# Substitutions in a minibinder against the ADAMTS5 disintegrin domain

The target was the disintegrin domain of mouse ADAMTS5 (a disintegrin and metalloproteinase with thrombospondin motifs 5).

Target sequence: ELPGQTYDATQQCNLTFGPEYSVCPGMDVCARLWCAVVRQGQMVCLTKKLPAVEGTPCGKGRVCLQGKCVDKTKKKYYSTSS

Starting binder sequence: NLLKKLRNLIFAFDDEGYAGPEFIGPPNSKANKEFFSSLSKKQQKIFKKIMKKYAKKIKKLLKKDLSHKEEDKELSKLISEMQKEIVKELEKQ

Backbone model:
């Protein structure tokens, strides 16, 4: 339903920077999506300052909603209809 | 073996010219802080100057409408140049 259900953070990094990119360790993707690559033996993290899209998995049973990593069982997450 | 120490760090760059080892969150922010603290005050100034220089170059790279392949090639070149410059300038101190 949400775009993050179709495209996880790694796939978003692939689309933004290329297929060799992954999600940077230790970053809050719901706040800002940081994408990692290793070049010349150096891990480099790049961002275009946008958060991961709505619905992106960000932990066990959690998804990104409005810039925050929240439990997907919350009523607010499921009450966008009507 | 300064190059080896650099390769233990994570460098973060955004599309507005920001760069800084302290921007990197766990687990690598501790390693970045320890590396930076191990430098003399003069080396710290030089390191910051080089990082700002390459942050501007990476900002320009990310704003170009290059293919992923071309962008990656230019990024690799900039990272190599940055590593060499850091090693050269810090060893002078």

All structures and binding outcomes described here were predicted by computation, and none came from an assay.

## Asn28 to Phe, His68 to Glu, Leu75 to Glu and Ile79 to Thr

The first mutant altered four binder residues. Loop residue Asn28 had no stable contact. On the fourth helix, His68 lay against target Phe17 and Gly18, Leu75 grazed the target, and Ile79 rested on target Gln40, Gln42 and Val44. Against the starting design, then the current lead, predicted binding was weaker.

Phe28 reached target Pro25 through Met27, and Glu75 bonded to target Tyr21 and Arg39. However, Glu68 made only glancing contact and Thr79 lost target Val44, losses that may have outweighed the additions.

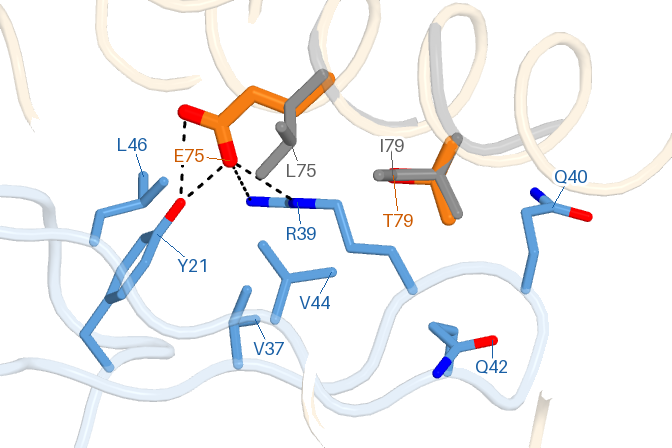
Ile79 to Thr and Leu75 to Glu near target Tyr21, Arg39 and Val44, with old side chains gray, new ones orange and target residues blue. Throughout, dashed lines are the polar contacts of just the one model drawn; the description keeps to bonds found in a majority of the models.

## Arg7 to Lys and Asp15 to Leu

Binder Arg7, on the first helix, hydrogen-bonded to the target's Gln40 backbone and touched its Gly41, while loop residue Asp15 met target Lys48. The modeled complex suggested that these substitutions loosened binding relative to the current lead.

Lys7 kept both contacts and Leu15 added target Lys49, but binder Phe13 lost its backbone bond to target Thr47, perhaps reflecting disturbed strand pairing.

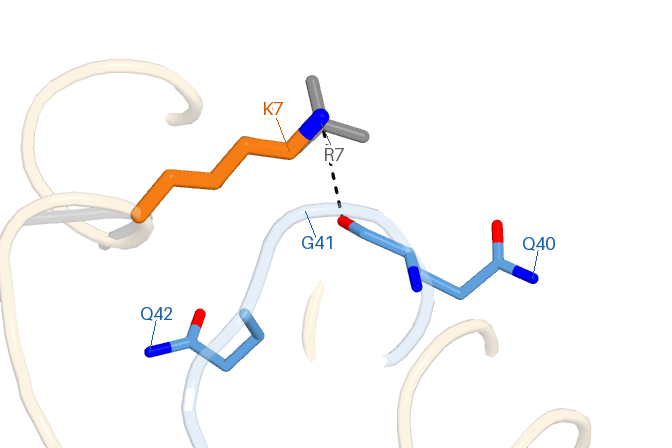
Arg7 to Lys beside target Gln40, Gly41 and Gln42.

## His68 to Lys

Besides touching target Phe17 and Gly18, binder His68 hydrogen-bonded to the Phe17 backbone. The lysine mutant was predicted to match the current lead and was not retained.

Lys68 preserved the packing without the hydrogen bond, which suggested that this bond was dispensable.

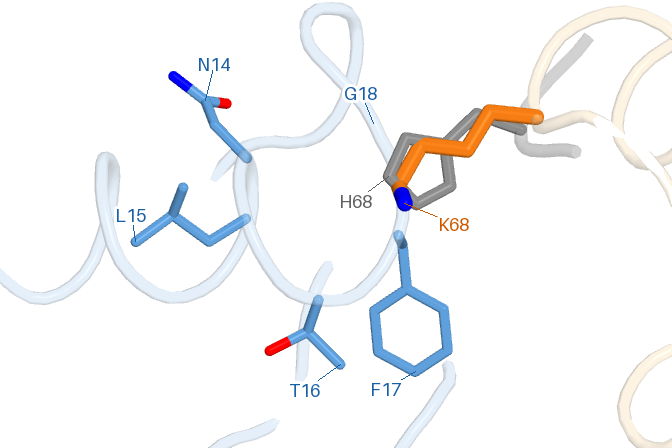
His68 to Lys beside target Phe17 and Gly18.

## Ile79 to Leu

Binder Ile79 spanned target Gln40, Gln42 and Val44. With leucine in its place, binding was expected to be slightly poorer than the current lead's.

Leu79 retained only target Val44. The two side chains are isomers, so branching near the backbone probably fitted this surface better.

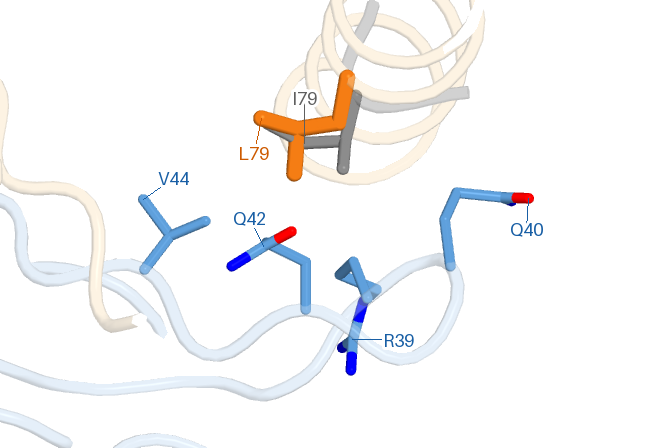
Ile79 to Leu among target Gln40, Gln42 and Val44.

## Ile10 to His, Asp15 to Trp, Phe23 to Val and Gln83 to Ser

In the binder's loops, Ile10 touched target Met43 and Cys45, Asp15 touched target Lys48, and Phe23 had no consistent partner. Gln83, on the fourth helix, hydrogen-bonded to target Gln40 and Gln42. The computed outcome against the current lead was a loss.

Trp15 engaged target Lys48 and Lys49, and Val23 reached target Met27 and Trp34. Yet His10 lost target Cys45, Ser83 lost target Gln40, and the binder's first helix shed its contacts. Any of these could have contributed.

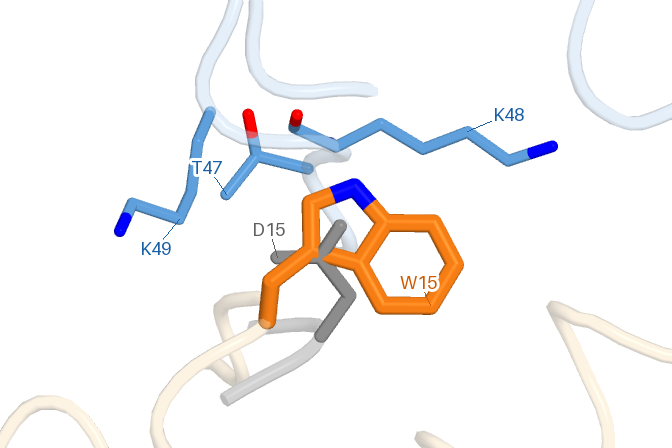
Asp15 to Trp beside target Thr47, Lys48 and Lys49.

## Ile10 to Pro

Binder Ile10, just ahead of the first strand, covered target Met43 and Cys45. Versus the current lead, the proline mutant's predicted binding was weaker.

Pro10 touched only target Met43, as histidine had. Isoleucine's reach to target Cys45 therefore seemed useful, although proline might also have constrained the entry into the strand.

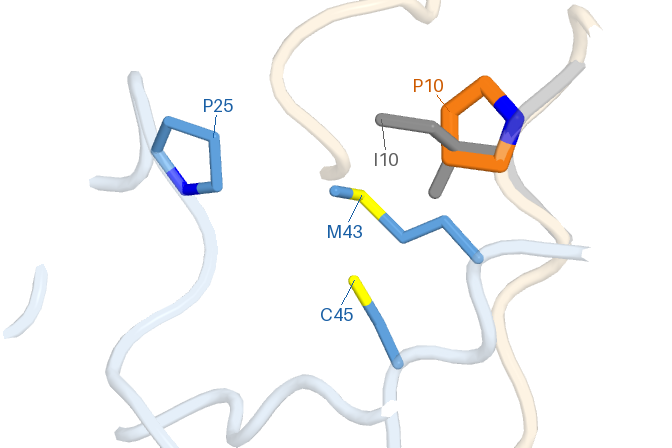
Ile10 to Pro near target Pro25, Met43 and Cys45.

## Asp72 to Trp and Ser76 to Asn

On the binder's fourth helix, Asp72 formed a salt bridge with target Arg39 despite lying near the like-charged target Glu20. Ser76 touched the same arginine. Modeling indicated that this pair loosened binding compared with the current lead.

Trp72 lay against target Glu20, Val37 and Arg39, and Asn76 hydrogen-bonded to target Arg39 and Gln40. These contacts may not have repaid the lost salt bridge.

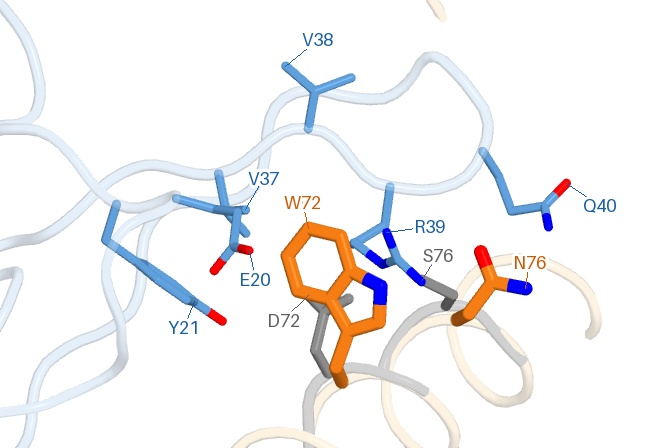
Asp72 to Trp and Ser76 to Asn near target Glu20, Arg39 and Gln40.

## Phe13 to Leu and Gln83 to Lys

Binder strand residue Phe13 covered target Val44 and Leu46 and made backbone bonds with target Cys45 and Thr47. Gln83 bonded to target Gln40 and Gln42. In the prediction, the mutant matched the current lead, which stayed in place.

Leu13 only brushed the target, whereas Lys83 kept both hydrogen bonds. New salt bridges from binder Asp14 to target Arg32 and Lys49 possibly compensated, so leucine alone was not shown to be harmless.

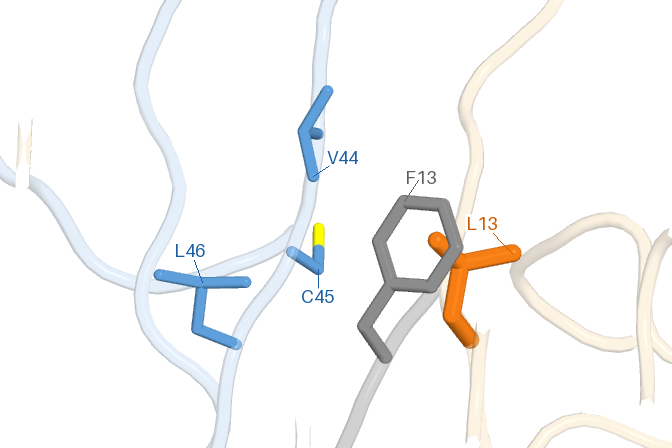
Phe13 to Leu beside target Val44, Cys45 and Leu46.

## Arg7 to Lys

Binder Arg7, which contacted target Gln40 and Gly41, was next replaced alone. With lysine there, binding was expected to be comparable to that of the current lead, which was kept.

Lys7 still touched target Gly41 but lacked the hydrogen bond. This tolerance pointed to Asp15 to Leu, alone or in combination, as the likelier liability in the earlier pair.

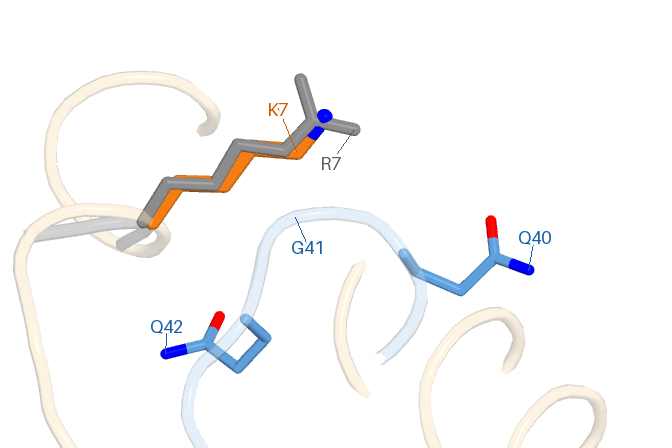
Arg7 to Lys near target Gln40, Gly41 and Gln42.

## Arg7 to Lys, Ile10 to Pro, Ala12 to Asp and Ser76 to Val

Binder Arg7 contacted target Gln40 and Gly41, Ile10 met target Met43 and Cys45, strand residue Ala12 faced target Trp34, and Ser76 touched target Arg39. Relative to the current lead, the predicted result was a loss.

Lys7 lacked its hydrogen bond, Asp12 stayed on target Trp34, and Val76 added target Gln40. Pro10 again missed target Cys45 and, having been unfavorable alone, was a plausible contributor.

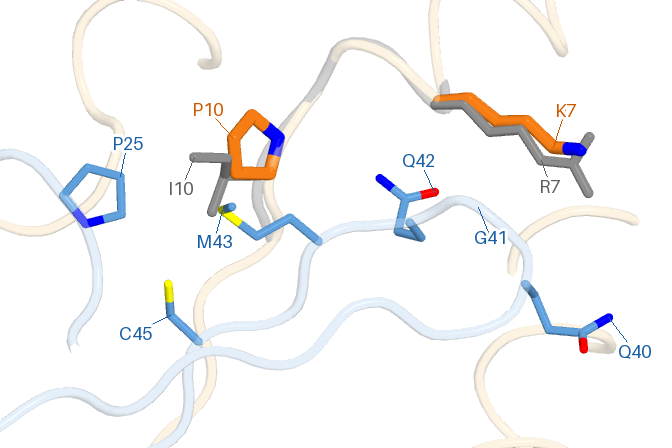
Arg7 to Lys and Ile10 to Pro near target Gly41, Met43 and Cys45.

## His68 to Phe

Binder His68 sat on target Phe17 and Gly18, where a target helix ended. With phenylalanine, predicted binding was slightly stronger than the current lead's, and this mutant took its place.

Phe68 gave up the backbone hydrogen bond but extended its packing to target Thr16. A larger, nonpolar ring apparently covered the helix end better than histidine or lysine.

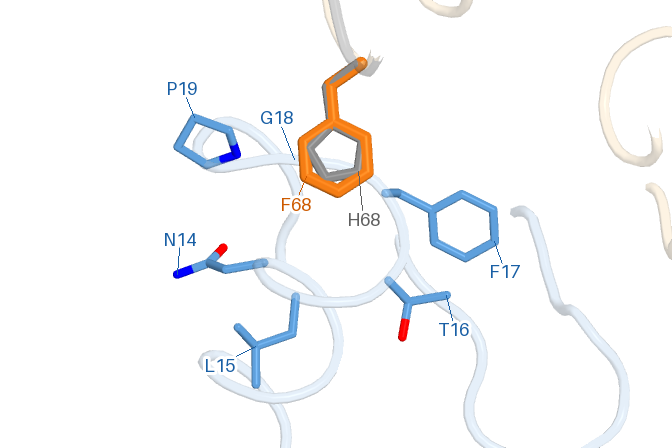
His68 to Phe beside target Thr16, Phe17 and Gly18.

## Phe68 to Lys and Ser76 to Val

The binder's new Phe68 covered target Thr16 through Gly18, while Ser76 touched target Arg39. According to the modeled complex, replacing both loosened binding versus the current lead.

Lys68 bonded to the target's Leu15 backbone but packed only against its Phe17, and Val76 met target Arg39 and Gln40. Losing the ring probably mattered, though valine's effect was not isolated.

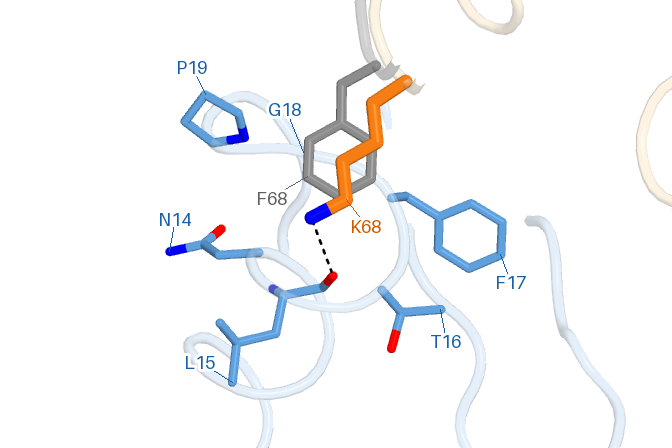
Phe68 to Lys beside target Leu15, Thr16 and Phe17.

## Leu9 to Val, Ala12 to Leu, Pro27 to Lys and Gln83 to Lys

In the binder's loops, Leu9 bonded through its backbone to target Gln42, and Pro27 now touched target Met27. Ala12 faced target Trp34, and Gln83 bonded to target Gln40 and Gln42. The mutant was predicted to outperform the current lead, and all four substitutions were carried forward.

Val9 and Lys83 preserved the hydrogen bonds, Lys83 also lay against target Gln42, and Lys27 had no lasting contact. Leu12 may have offered target Trp34 more nonpolar surface, but no single substitution could be credited.

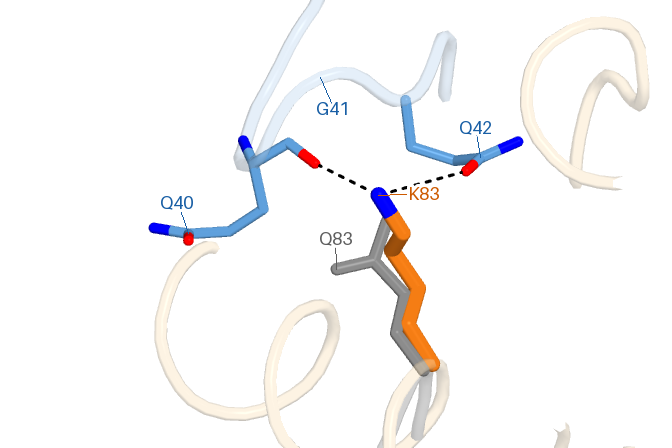
Gln83 to Lys beside target Gln40, Gly41 and Gln42.

## Arg7 to Lys and Lys83 to Gln

Binder Arg7 now only grazed target Gln42, while Lys83 engaged target Gln40 and Gln42. With both replaced, binding was expected to be comparable, and the current lead stood.

Lys7 reached target Gln40 and Gly41, and Gln83 kept both hydrogen bonds without the packing. Unless the changes offset each other, Lys83 was probably not the main source of the preceding gain.

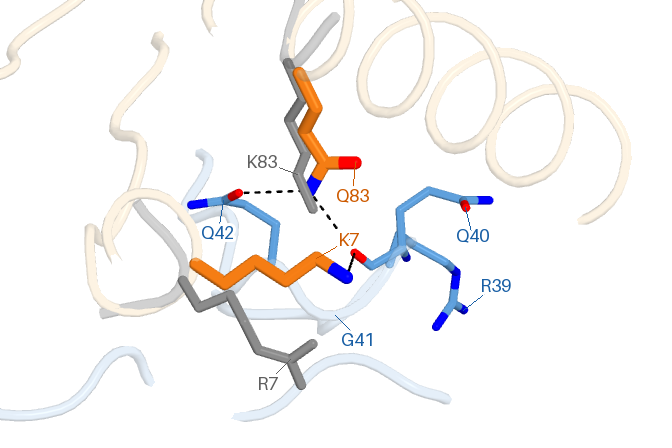
Lys83 to Gln and Arg7 to Lys near target Gln40, Gly41 and Gln42.

## Glu70 to Lys and Glu71 to Arg

On the binder's fourth helix, Glu70 had no persistent contact and Glu71 skimmed target Phe17. The computed outcome was a slight gain over the current lead, and both substitutions were kept.

Lys70 remained unengaged, while Arg71 rested on target Phe17 and bonded to its backbone. Binder Asp72 also gained a hydrogen bond to target Tyr21. Either these contacts or the charge reversal could have helped.

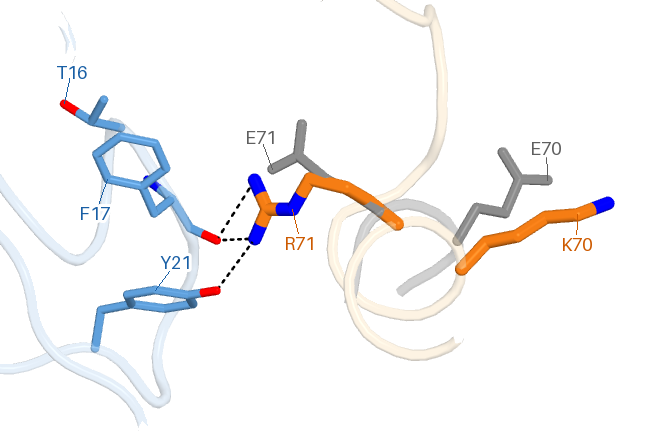
Glu71 to Arg and Glu70 to Lys with target Thr16, Phe17 and Tyr21.

## Arg71 to Lys

This substitution kept the charge of binder Arg71, which contacted target Phe17. Predicted binding was equivalent to the current lead's, and arginine stayed.

Lys71 made no stable contact, and binder Asp72 lost target Tyr21. Those interactions thus seemed inessential, leaving charge as a possible explanation for the earlier gain.

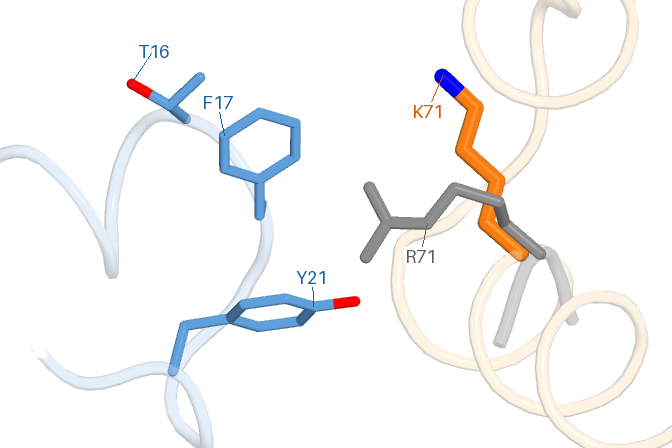
Arg71 to Lys with target Thr16, Phe17 and Tyr21.

## Phe11 to Asn

Binder strand residue Phe11 lay against target Gln42 and paired with the backbone of target Met43 and Cys45. The model suggested that asparagine loosened binding relative to the current lead.

Asn11 kept the pairing and added hydrogen bonds to target Gln42 and Met43, but binder Val9 and Lys83 lost theirs to that glutamine. The small amide likely disrupted this network while sacrificing aromatic packing.

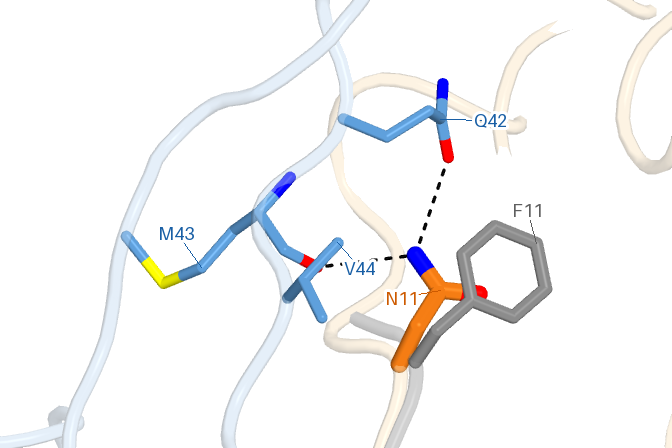
Phe11 to Asn beside target Gln42, Met43 and Val44.

## Leu12 to Arg, Phe68 to His, Ser76 to Val and Lys83 to Met

Binder Leu12 touched target Trp34, Phe68 covered target Thr16 through Gly18, Ser76 grazed target Arg39 and Gln40, and Lys83 bonded to target Gln40 and Gln42. The mutant was predicted to underperform the current lead by a wide margin.

Arg12 placed a charge among target Cys24, Met27, Trp34 and Cys45, and Val76 met target Arg39. His68 lost target Thr16, and Met83 lost both hydrogen bonds. Several penalties probably accumulated, including the cost of removing water from arginine in a nonpolar patch.

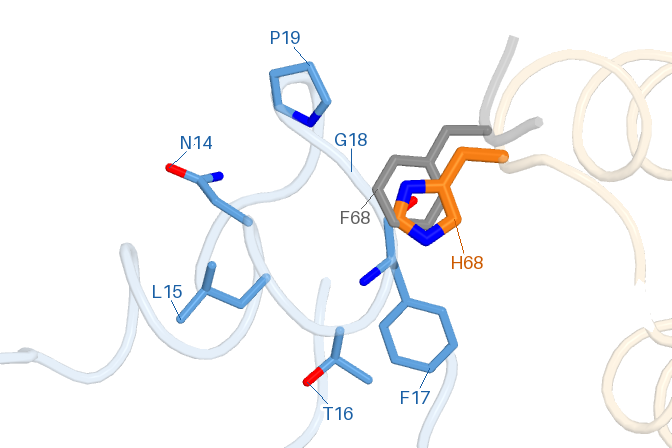
Phe68 to His beside target Thr16, Phe17 and Gly18.

## The final design and what the target favored

The best design was the mutant that introduced Glu70 to Lys and Glu71 to Arg. It also carried Leu9 to Val, Ala12 to Leu, Pro27 to Lys, His68 to Phe and Gln83 to Lys. Its predicted binding was far better than the starting design's, and its interface was modeled with confidence.

Final sequence: NLLKKLRNVIFLFDDEGYAGPEFIGPKNSKANKEFFSSLSKKQQKIFKKIMKKYAKKIKKLLKKDLSFKKRDKELSKLISEMKKEIVKELEKQ

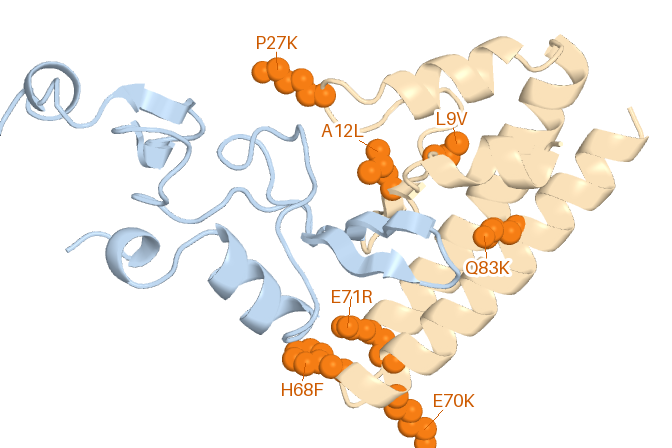
The final complex, with the target pale blue, the binder pale orange and side chains differing from the start as orange spheres.

The predictions favored a binder strand paired with target Met43 through Thr47 and lined with nonpolar side chains: Ile10 at its entry, aromatic Phe11, Leu12 against target Trp34 and, less certainly, Phe13. On the binder's fourth helix they favored a phenyl ring at 68, an acid at 72 facing target Arg39, isoleucine at 79, and lysine or glutamine at 83 to bond with target Gln40 and Gln42. Positive charge at binder positions 70 and 71 appeared mildly helpful, and position 7 accepted arginine or lysine.

The predictions disfavored proline at binder position 10 and asparagine at 11. Charged residues at 12, bulky replacements for Asp15 and valine at 76 appeared only in mutants with weaker predicted binding, although none was tested alone. Added contacts often failed to make up for disrupting existing packing or hydrogen bonds.